The target was an acyl-ACP thioesterase domain-containing protein from Limosilactobacillus.

Target sequence: MKFREKIITAYQAPKVKRVPRGRRPKPIAADVLLTEKRYHVRYFDLDANRHVNNARYFDWLLDPLGEQFLTTHQLKSFSIQYHQEVRADHDITSEFTMADPHTSLHQIKSNGKLCTKAKFSWLG

Starting antibody Fv, numbered sequentially along each chain: VH: QVQLVQSGSEVKKPGASVTVSCKASGYIFTNSNIHWVRQAPGQGLEWIGWINLGDGETNYGQKFEDRVSMTRETSISTAYMELRSLRSDDTAVYYCLTRQIKGGNLFAYWGQGTLVTVSS VL: DIQMTQSPSTLSASVGDRVTITCRASQTINDALAWYQQKPGKAPNILIYKASSLENGVPARFSGGGSGTEFTLTISGLQPDDFATYYCQQNYMYSQTFGQGTKVEIK

Structure prediction before any mutation:
């Protein structure tokens, strides 16, 4: 599978099918204090089949990094693993930490349960 | 209660290596990090790195990357830090520590410290 | 690595004083800052995490403030037990650096 096709598939796919082993996001260690934001999943976040739009997952993953980070860094690559579907009318927490200046590790939780893991690599 | 017990004091010559052990007892999450921090006499705290007890992932301070190795043995709940090519300015007390988040609260546990003396 | 700079390096104060220690980060670390107290010959103890959250059992005279790049530790009504060295530490990144320390001494 070409690199770009895997990125497009991961970005647009709400459910994890298969992720190359060398690209799976690592779990964030339990003792890492995470920067977090909360989001409410609204009715209008659903698509026609009542599933949360994949683009909303990207918005939730990246927003906690903040404007200064997002305007001064360019995305190099990413990997997303979906574990559980996010439900409408529930709150989610998007958390991240920086593994190094160029690597962010992310997770989305709902009701304390892991829904999504992600790793983003950055230029800048 | 979580307790971290470190190996005893060491005296080494310049150019040698030292390994300090840190044995954890009580409950510790397997996805927890053991951090290593040193303090030279009369000086401040200096972070060396951490090792994840679950998967063995390491992250080292830039100053130490070329000389430090951290390992663990999960069956005996023990972390190890090896510092190579010792110099006299590596003389310090070496601490291990872990932090755990329980119910939204942080808990920090420190080992008792291990004095490593490097002298010719 | 993120550089953490404390000021002052040494602070002389009397029992009952209000003292403030400052910690600066070389880049934003949001609220990912901890404060530790260390007495001679002992391992440090954590006082504050997430910039302002007081650790269980730490007296209410300790408080933390700030976010981004500027942080403070304040002791209101200094007690004899508070004469020690204080360190900030960032945990915004995996590489979790300390400030150089602030020694609080009896005036």
């Amino acid at each position: 599978m070409k690199f770009r096709e895997k990125i497009i598939t991961a970005y647009q796919a709400p459910k994890v099918k298969r992720v190359p082993r060398g690209r799976r996001p690592k779990p964030i260690a339990a003792d890492v204090l995470l920067t977090e934001k909360r989001y409410h999943v609204r009715y209008f976040d659903l698509d026609a089949n009542r599933h949360v739009n994949n683009a909303r997952y990207f918005d939730w993953l990246l927003d906690p990094l903040g404007e200064q980070f997002l305007t001064t860094h360019q995305l190099k690559s990413f990997s997303i693993q979906y574990h559980q579907e996010v439900r409408a009318d529930h709150d989610i927490t998007s958390e991240f930490t920086m593994a190094d200046p160029h690597t962010s590790l992310h997770q989305i939780k709902s009701n304390g349960k892991l829904c999504t893991k992600a790793k983003f690599s950055w230029l800048g | 209660q979580v307790q971290l017990v470190q190996s005893g004091s060491e005296v080494k010559k310049p150019g040698a290596s030292v390994t300090v052990s840190c044995k954890a007892s009580g409950y510790i999450f397997t996805n927890s990090n053991i951090h290593w921090v040193r303090q030279a006499p009369g000086q401040g705290l200096e972070w060396i790195g951490w090792i994840n007890l679950g998967d063995g992932e390491t992250n080292y301070g830039q100053k130490f990357e070329d000389r430090v190795s951290m390992t663990r043995e999960t069956s005996i709940s023990t972390a190890y830090m090896e510092l190579r090519s010792l110099r006299s300015d590596d003389t310090a007390v070496y601490y291990c520590l872990t932090r755990q988040i329980k119910g939204g609260n942080l808990f920090a546990y420190w080992g008792q410290g291990t004095l490593v003396t490097v002298s010719s | 690595d993120i550089q953490m700079t404390q000021s002052p390096s040494t602070l002389s104060a009397s029992v009952g004083d209000r003292v403030t220690i400052t910690c600066r980060a070389s880049q934003t670390i949001n609220d990912a800052l901890a404060w530790y107290q260390q007495k001679p010959g002992k391992a440090p103890n954590i006082l504050i995490y997430k910039a302002s959250s007081l650790e269980n059992g730490v007296p209410a005279r300790f408080s933390g403030g700030g976010s981004g790049t500027e942080f403070t530790l304040t002791i209101s009504g200094l007690q004899p037990d508070d004469f020690a060295t204080y360190y900030c530490q960032q945990n915004y990144m995996y590489s979790q650096t300390f400030g150089q320390g602030t020694k609080v001494e009896i005036k």

Every structure and binding outcome described here was computed, and none was measured.

The first variant carried light Y94→K, in CDR-L3. The tyrosine had packed against target V32, T97, A99 and L105, and its backbone had hydrogen-bonded to that of target M98. With this edit included, the binder was predicted to fall far short of the starting design, which remained the working design. No reliable pose emerged. The largely nonpolar patch probably suited an aromatic ring better than a flexible, charged side chain.

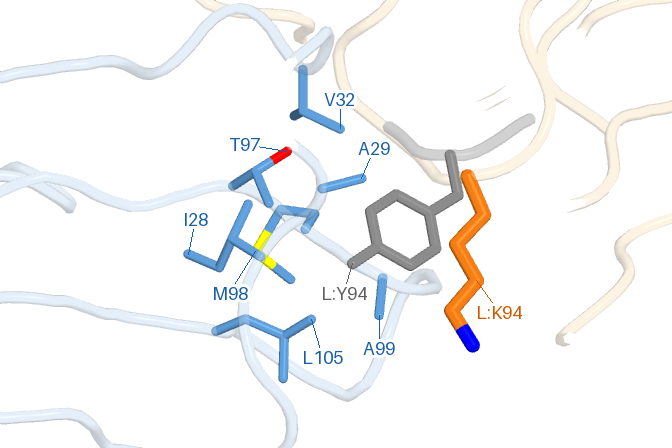
Light Y94→K near target V32, T97, M98, A99 and L105, with the old side chain in gray, the new one in orange and target residues in blue. The close-ups each come from a single predicted structure, whose polar contacts are dashed; the discussion ignores those that don't recur across predictions.

Heavy I101→L changed a CDR-H3 residue that lay against target D31 and L33. Predicted binding was essentially flat, and the edit was not kept. Leucine made no persistent contact with the target, suggesting that the isoleucine's packing had contributed little.

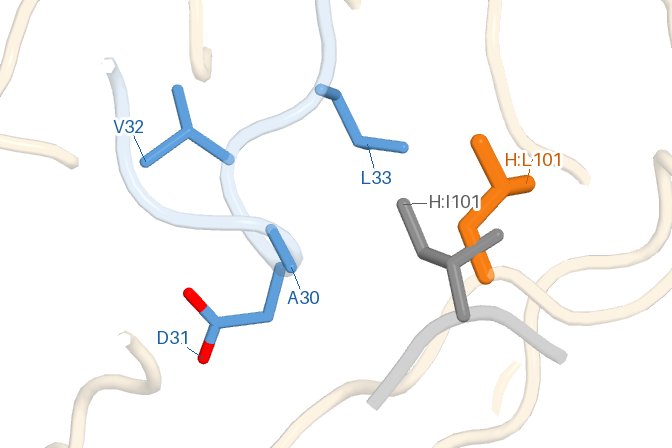
Heavy I101→L beside target A30, D31, V32 and L33.

Light S95→R replaced a CDR-L3 serine that had no consistent target contact. The modelled interface was likely better than that of the working design, and the edit was carried forward. Arginine also made no lasting contact, so the contacts did not explain the gain.

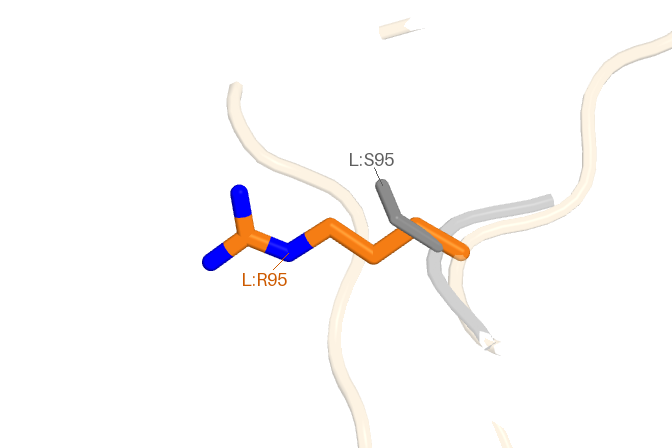
Light S95→R, with no target residue close enough to be drawn.

Heavy S32→R altered a CDR-H1 serine that did not regularly touch the target. The predicted effect on binding was favorable, and the edit joined the working design. Arginine packed against target D31, and light N30 gained a hydrogen bond to the backbone of target P64. Heavy N33 lost its packing and side-chain hydrogen bond with target D31, and light Y92 lost a backbone hydrogen bond to target T97. A positive charge beside the aspartate may have outweighed these losses, although no salt bridge was seen.

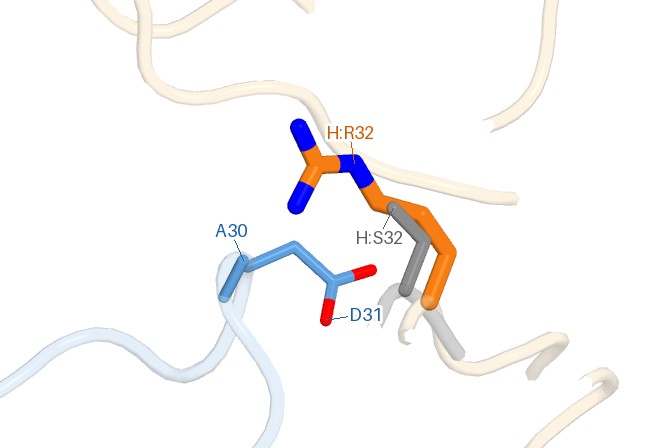
Heavy S32→R beside target A30 and D31.

Heavy R32→W then exchanged the arginine resting on target D31 for a large aromatic residue. This variant was predicted to bind less avidly than the working design, so arginine stayed. Tryptophan packed on target A30 instead, while heavy N33 and H35 formed side-chain hydrogen bonds to target D31. However, heavy N31 lost its packing on target A29 and its backbone pairing with target A30, and heavy N33 lost its backbone bond to target D31. Bulk alone apparently could not replace arginine, and the ring may have disturbed the fit between the two loops.

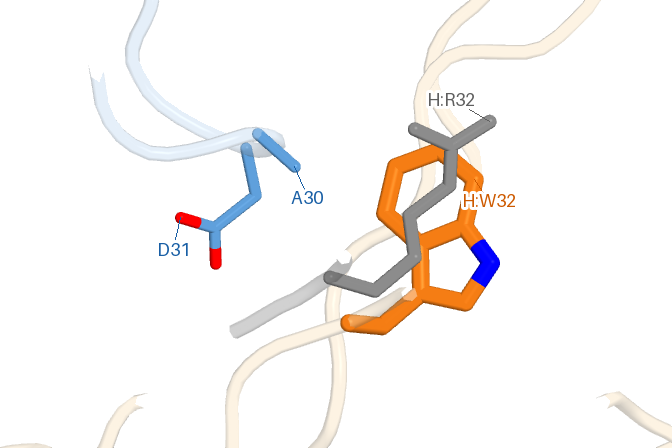
Heavy R32→W beside target A30 and D31.

Light A32→L enlarged a CDR-L1 residue that only grazed target T35. With leucine in place, the binder was expected to outbind the working design, and the edit was adopted. Leucine packed against target L33, L34 and T35, where a loop runs into a strand. Light N30 traded its hydrogen bond with target P64 for one with target T35, light K50 gained one to the backbone of target L34, and light Y92 recovered its bond to target T97. The larger hydrophobic side chain probably filled space left by alanine and helped seat its polar neighbors.

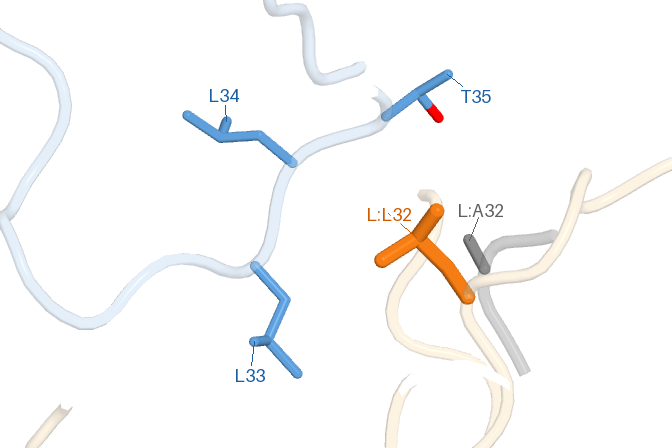
Light A32→L beside target L33, L34 and T35.

Heavy N33→Y changed a CDR-H1 residue whose remaining contact was a backbone hydrogen bond to target D31. Predicted binding went down, and asparagine was retained. Tyrosine preserved that bond and added packing on target A29 and V32, so the contacts alone did not account for the decline. The ring may have been too large to sit comfortably against this loop.

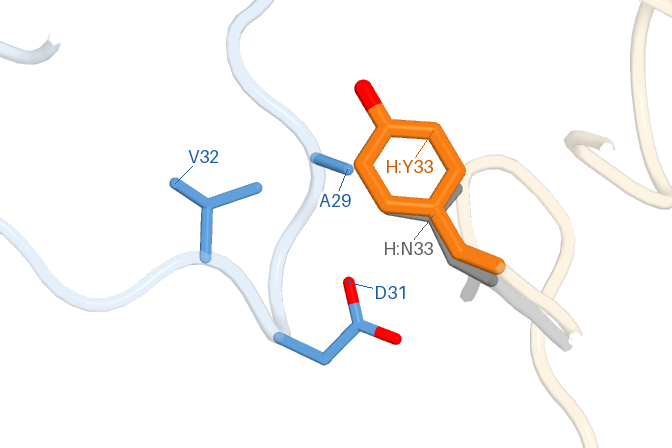
Heavy N33→Y beside target A29, D31 and V32.

Heavy N59→G removed a CDR-H2 side chain that just brushed target A99. The predicted interface was far worse than that of the working design, and the edit was dropped. The variant had no dependable pose. So slight a contact could hardly explain the loss, but glycine may have loosened the local backbone or removed support for neighboring residues.

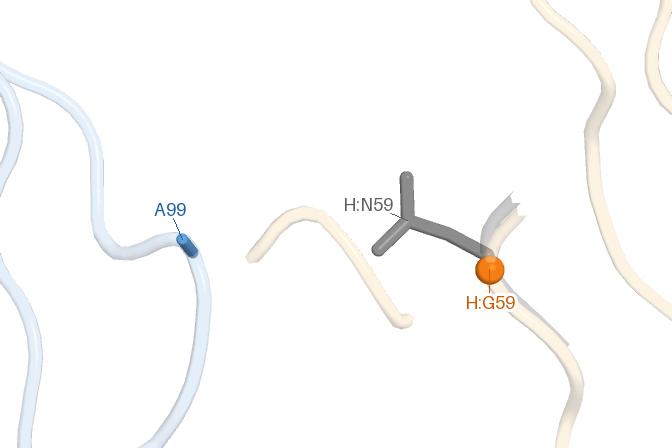
Heavy N59→G near target A99, with the variant laid onto the earlier design's pose.

Light Y94→D placed a short acidic residue where tyrosine contacted target V32, T97, M98, A99 and L105. Its computed effect on binding was unfavorable, and tyrosine stayed. Aspartate kept only the backbone pairing with target M98 and the packing on target A99. Light M93 gained contact with target D100, but light N30 and L32 no longer packed on target T35, and light K50 lost a salt bridge with target E36. Together with the lysine variant, this suggested that the site preferred a broad, uncharged ring to a charge of either sign.

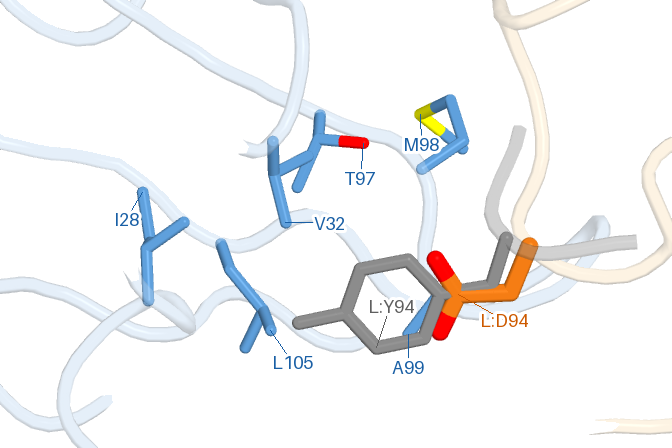
Light Y94→D among target V32, T97, M98, A99 and L105.

Light N30→Y replaced a CDR-L1 asparagine that both packed against and hydrogen-bonded to target T35. The variant was predicted to bind far less avidly than the working design and was set aside. Tyrosine packed on target T35, L65 and F96 and bonded to the backbone of target L65, but the hydrogen bond to target T35 disappeared. The salt bridge from light K50 to target E36 and the packing of light Y94 on target T97 were also lost. Accommodating the ring probably shifted the light chain away from better contacts.

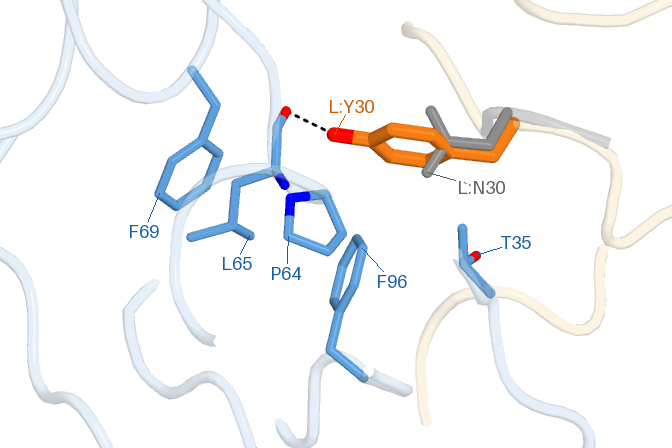
Light N30→Y near target T35, P64, L65, F69 and F96.

Light L32→W enlarged the residue nestled against target L33, L34 and T35. With this edit, the binder was expected to underperform the working design by a wide margin, and leucine was kept. No convincing pose was obtained. Across the three residues tried here, the likeliest reading was that alanine underfilled the space, leucine fitted it and tryptophan exceeded it.

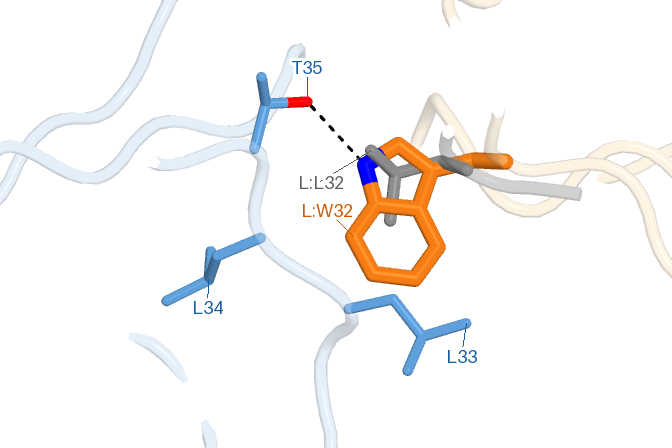
Light L32→W beside target L33, L34 and T35.

Heavy N33→D introduced a charge, with little change in size, at the residue whose backbone bonded to target D31. Predicted binding fell sharply, and the edit was rejected. The complex could not be modelled with confidence. Repulsion between the new aspartate and target D31 was a plausible cause. With the tyrosine result, this pointed to a preference for a side chain both small and neutral.

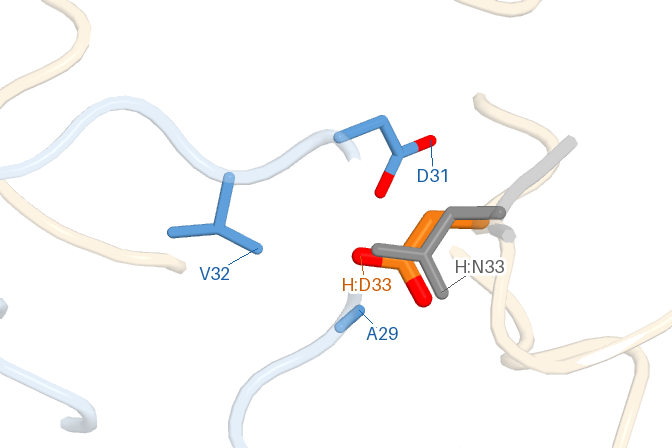
Heavy N33→D beside target A29, D31 and V32.

Heavy F29→L changed a CDR-H1 residue with no sustained target contact. The modelled interface was likely about as good as that of the working design, which was left unchanged. Leucine likewise made no stable contact, and either hydrophobic residue could presumably support the loop.

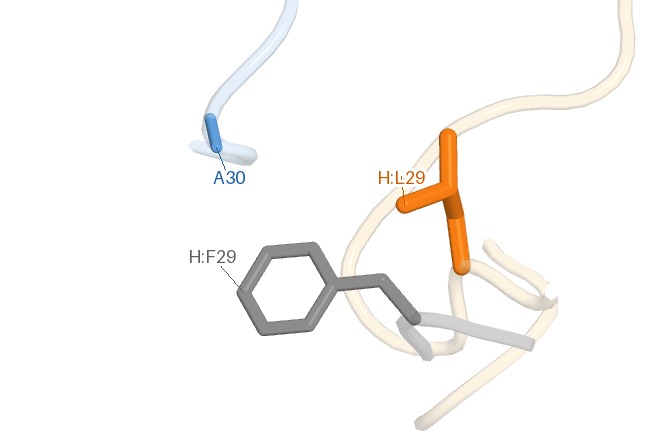
Heavy F29→L near target A30.

Light Y92→R replaced a CDR-L3 tyrosine that packed on target F96 and M98 and made backbone hydrogen bonds with target T97 and M98. The predicted effect on binding was unfavorable, so tyrosine remained. Arginine preserved both bonds and the contact with target F96 but no longer packed on target M98. The ring probably covered these two hydrophobic side chains better than a slender, charged residue could.

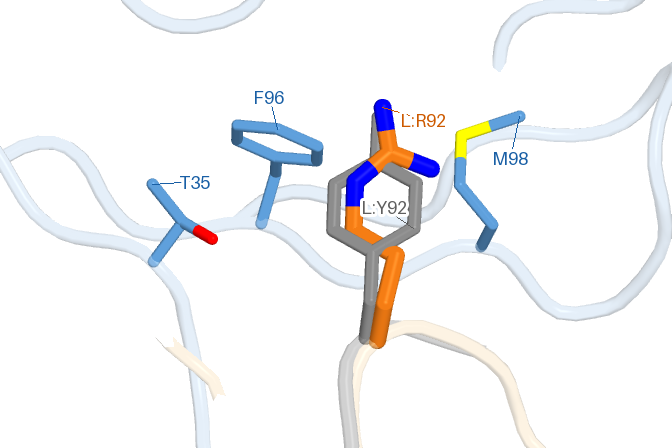
Light Y92→R near target T35, F96 and M98.

The best design overall was therefore heavy S32→R + light A32→L + light S95→R. It was predicted to bind far better than the starting design, and its interface was modelled with confidence.

Final sequence: VH: QVQLVQSGSEVKKPGASVTVSCKASGYIFTNRNIHWVRQAPGQGLEWIGWINLGDGETNYGQKFEDRVSMTRETSISTAYMELRSLRSDDTAVYYCLTRQIKGGNLFAYWGQGTLVTVSS VL: DIQMTQSPSTLSASVGDRVTITCRASQTINDLLAWYQQKPGKAPNILIYKASSLENGVPARFSGGGSGTEFTLTISGLQPDDFATYYCQQNYMYRQTFGQGTKVEIK

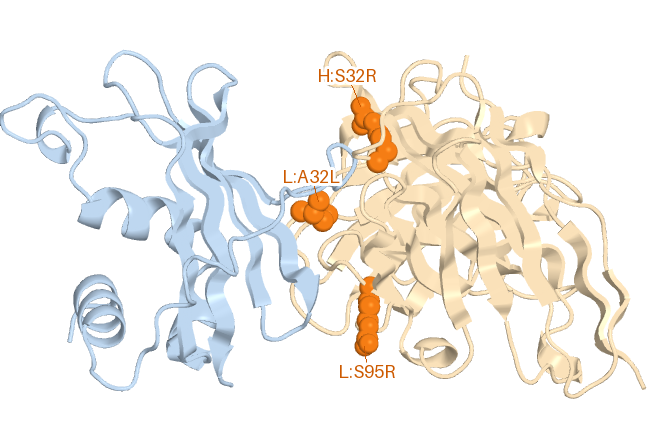
The whole final complex, with the target in pale blue, the binder in pale orange and the side chains that differ from the start as orange spheres.

Overall, the predictions favored a binder that engaged two stretches of the target, A29 to E36 and F96 to A99. Along the second, light Y92 and Y94 combined backbone hydrogen bonds with aromatic packing, and backbone bonding alone appeared insufficient. Around target L33 to E36, they favored a medium-sized hydrophobic residue at light position 32 and a compact hydrogen-bonding residue at light position 30, with light K50 paired to target E36. Near target D31, they favored arginine at heavy position 32 and a small, neutral asparagine at heavy position 33. Light R95 and heavy N59 were also preferred, for reasons the contacts left unclear, while heavy positions 29 and 101 tolerated leucine.

The predictions argued against charged replacements for light Y92 or Y94, an acidic residue facing target D31, and glycine at heavy position 59. They also disfavored large aromatic residues at light positions 30 and 32 and heavy positions 32 and 33, even where the ring made new contacts.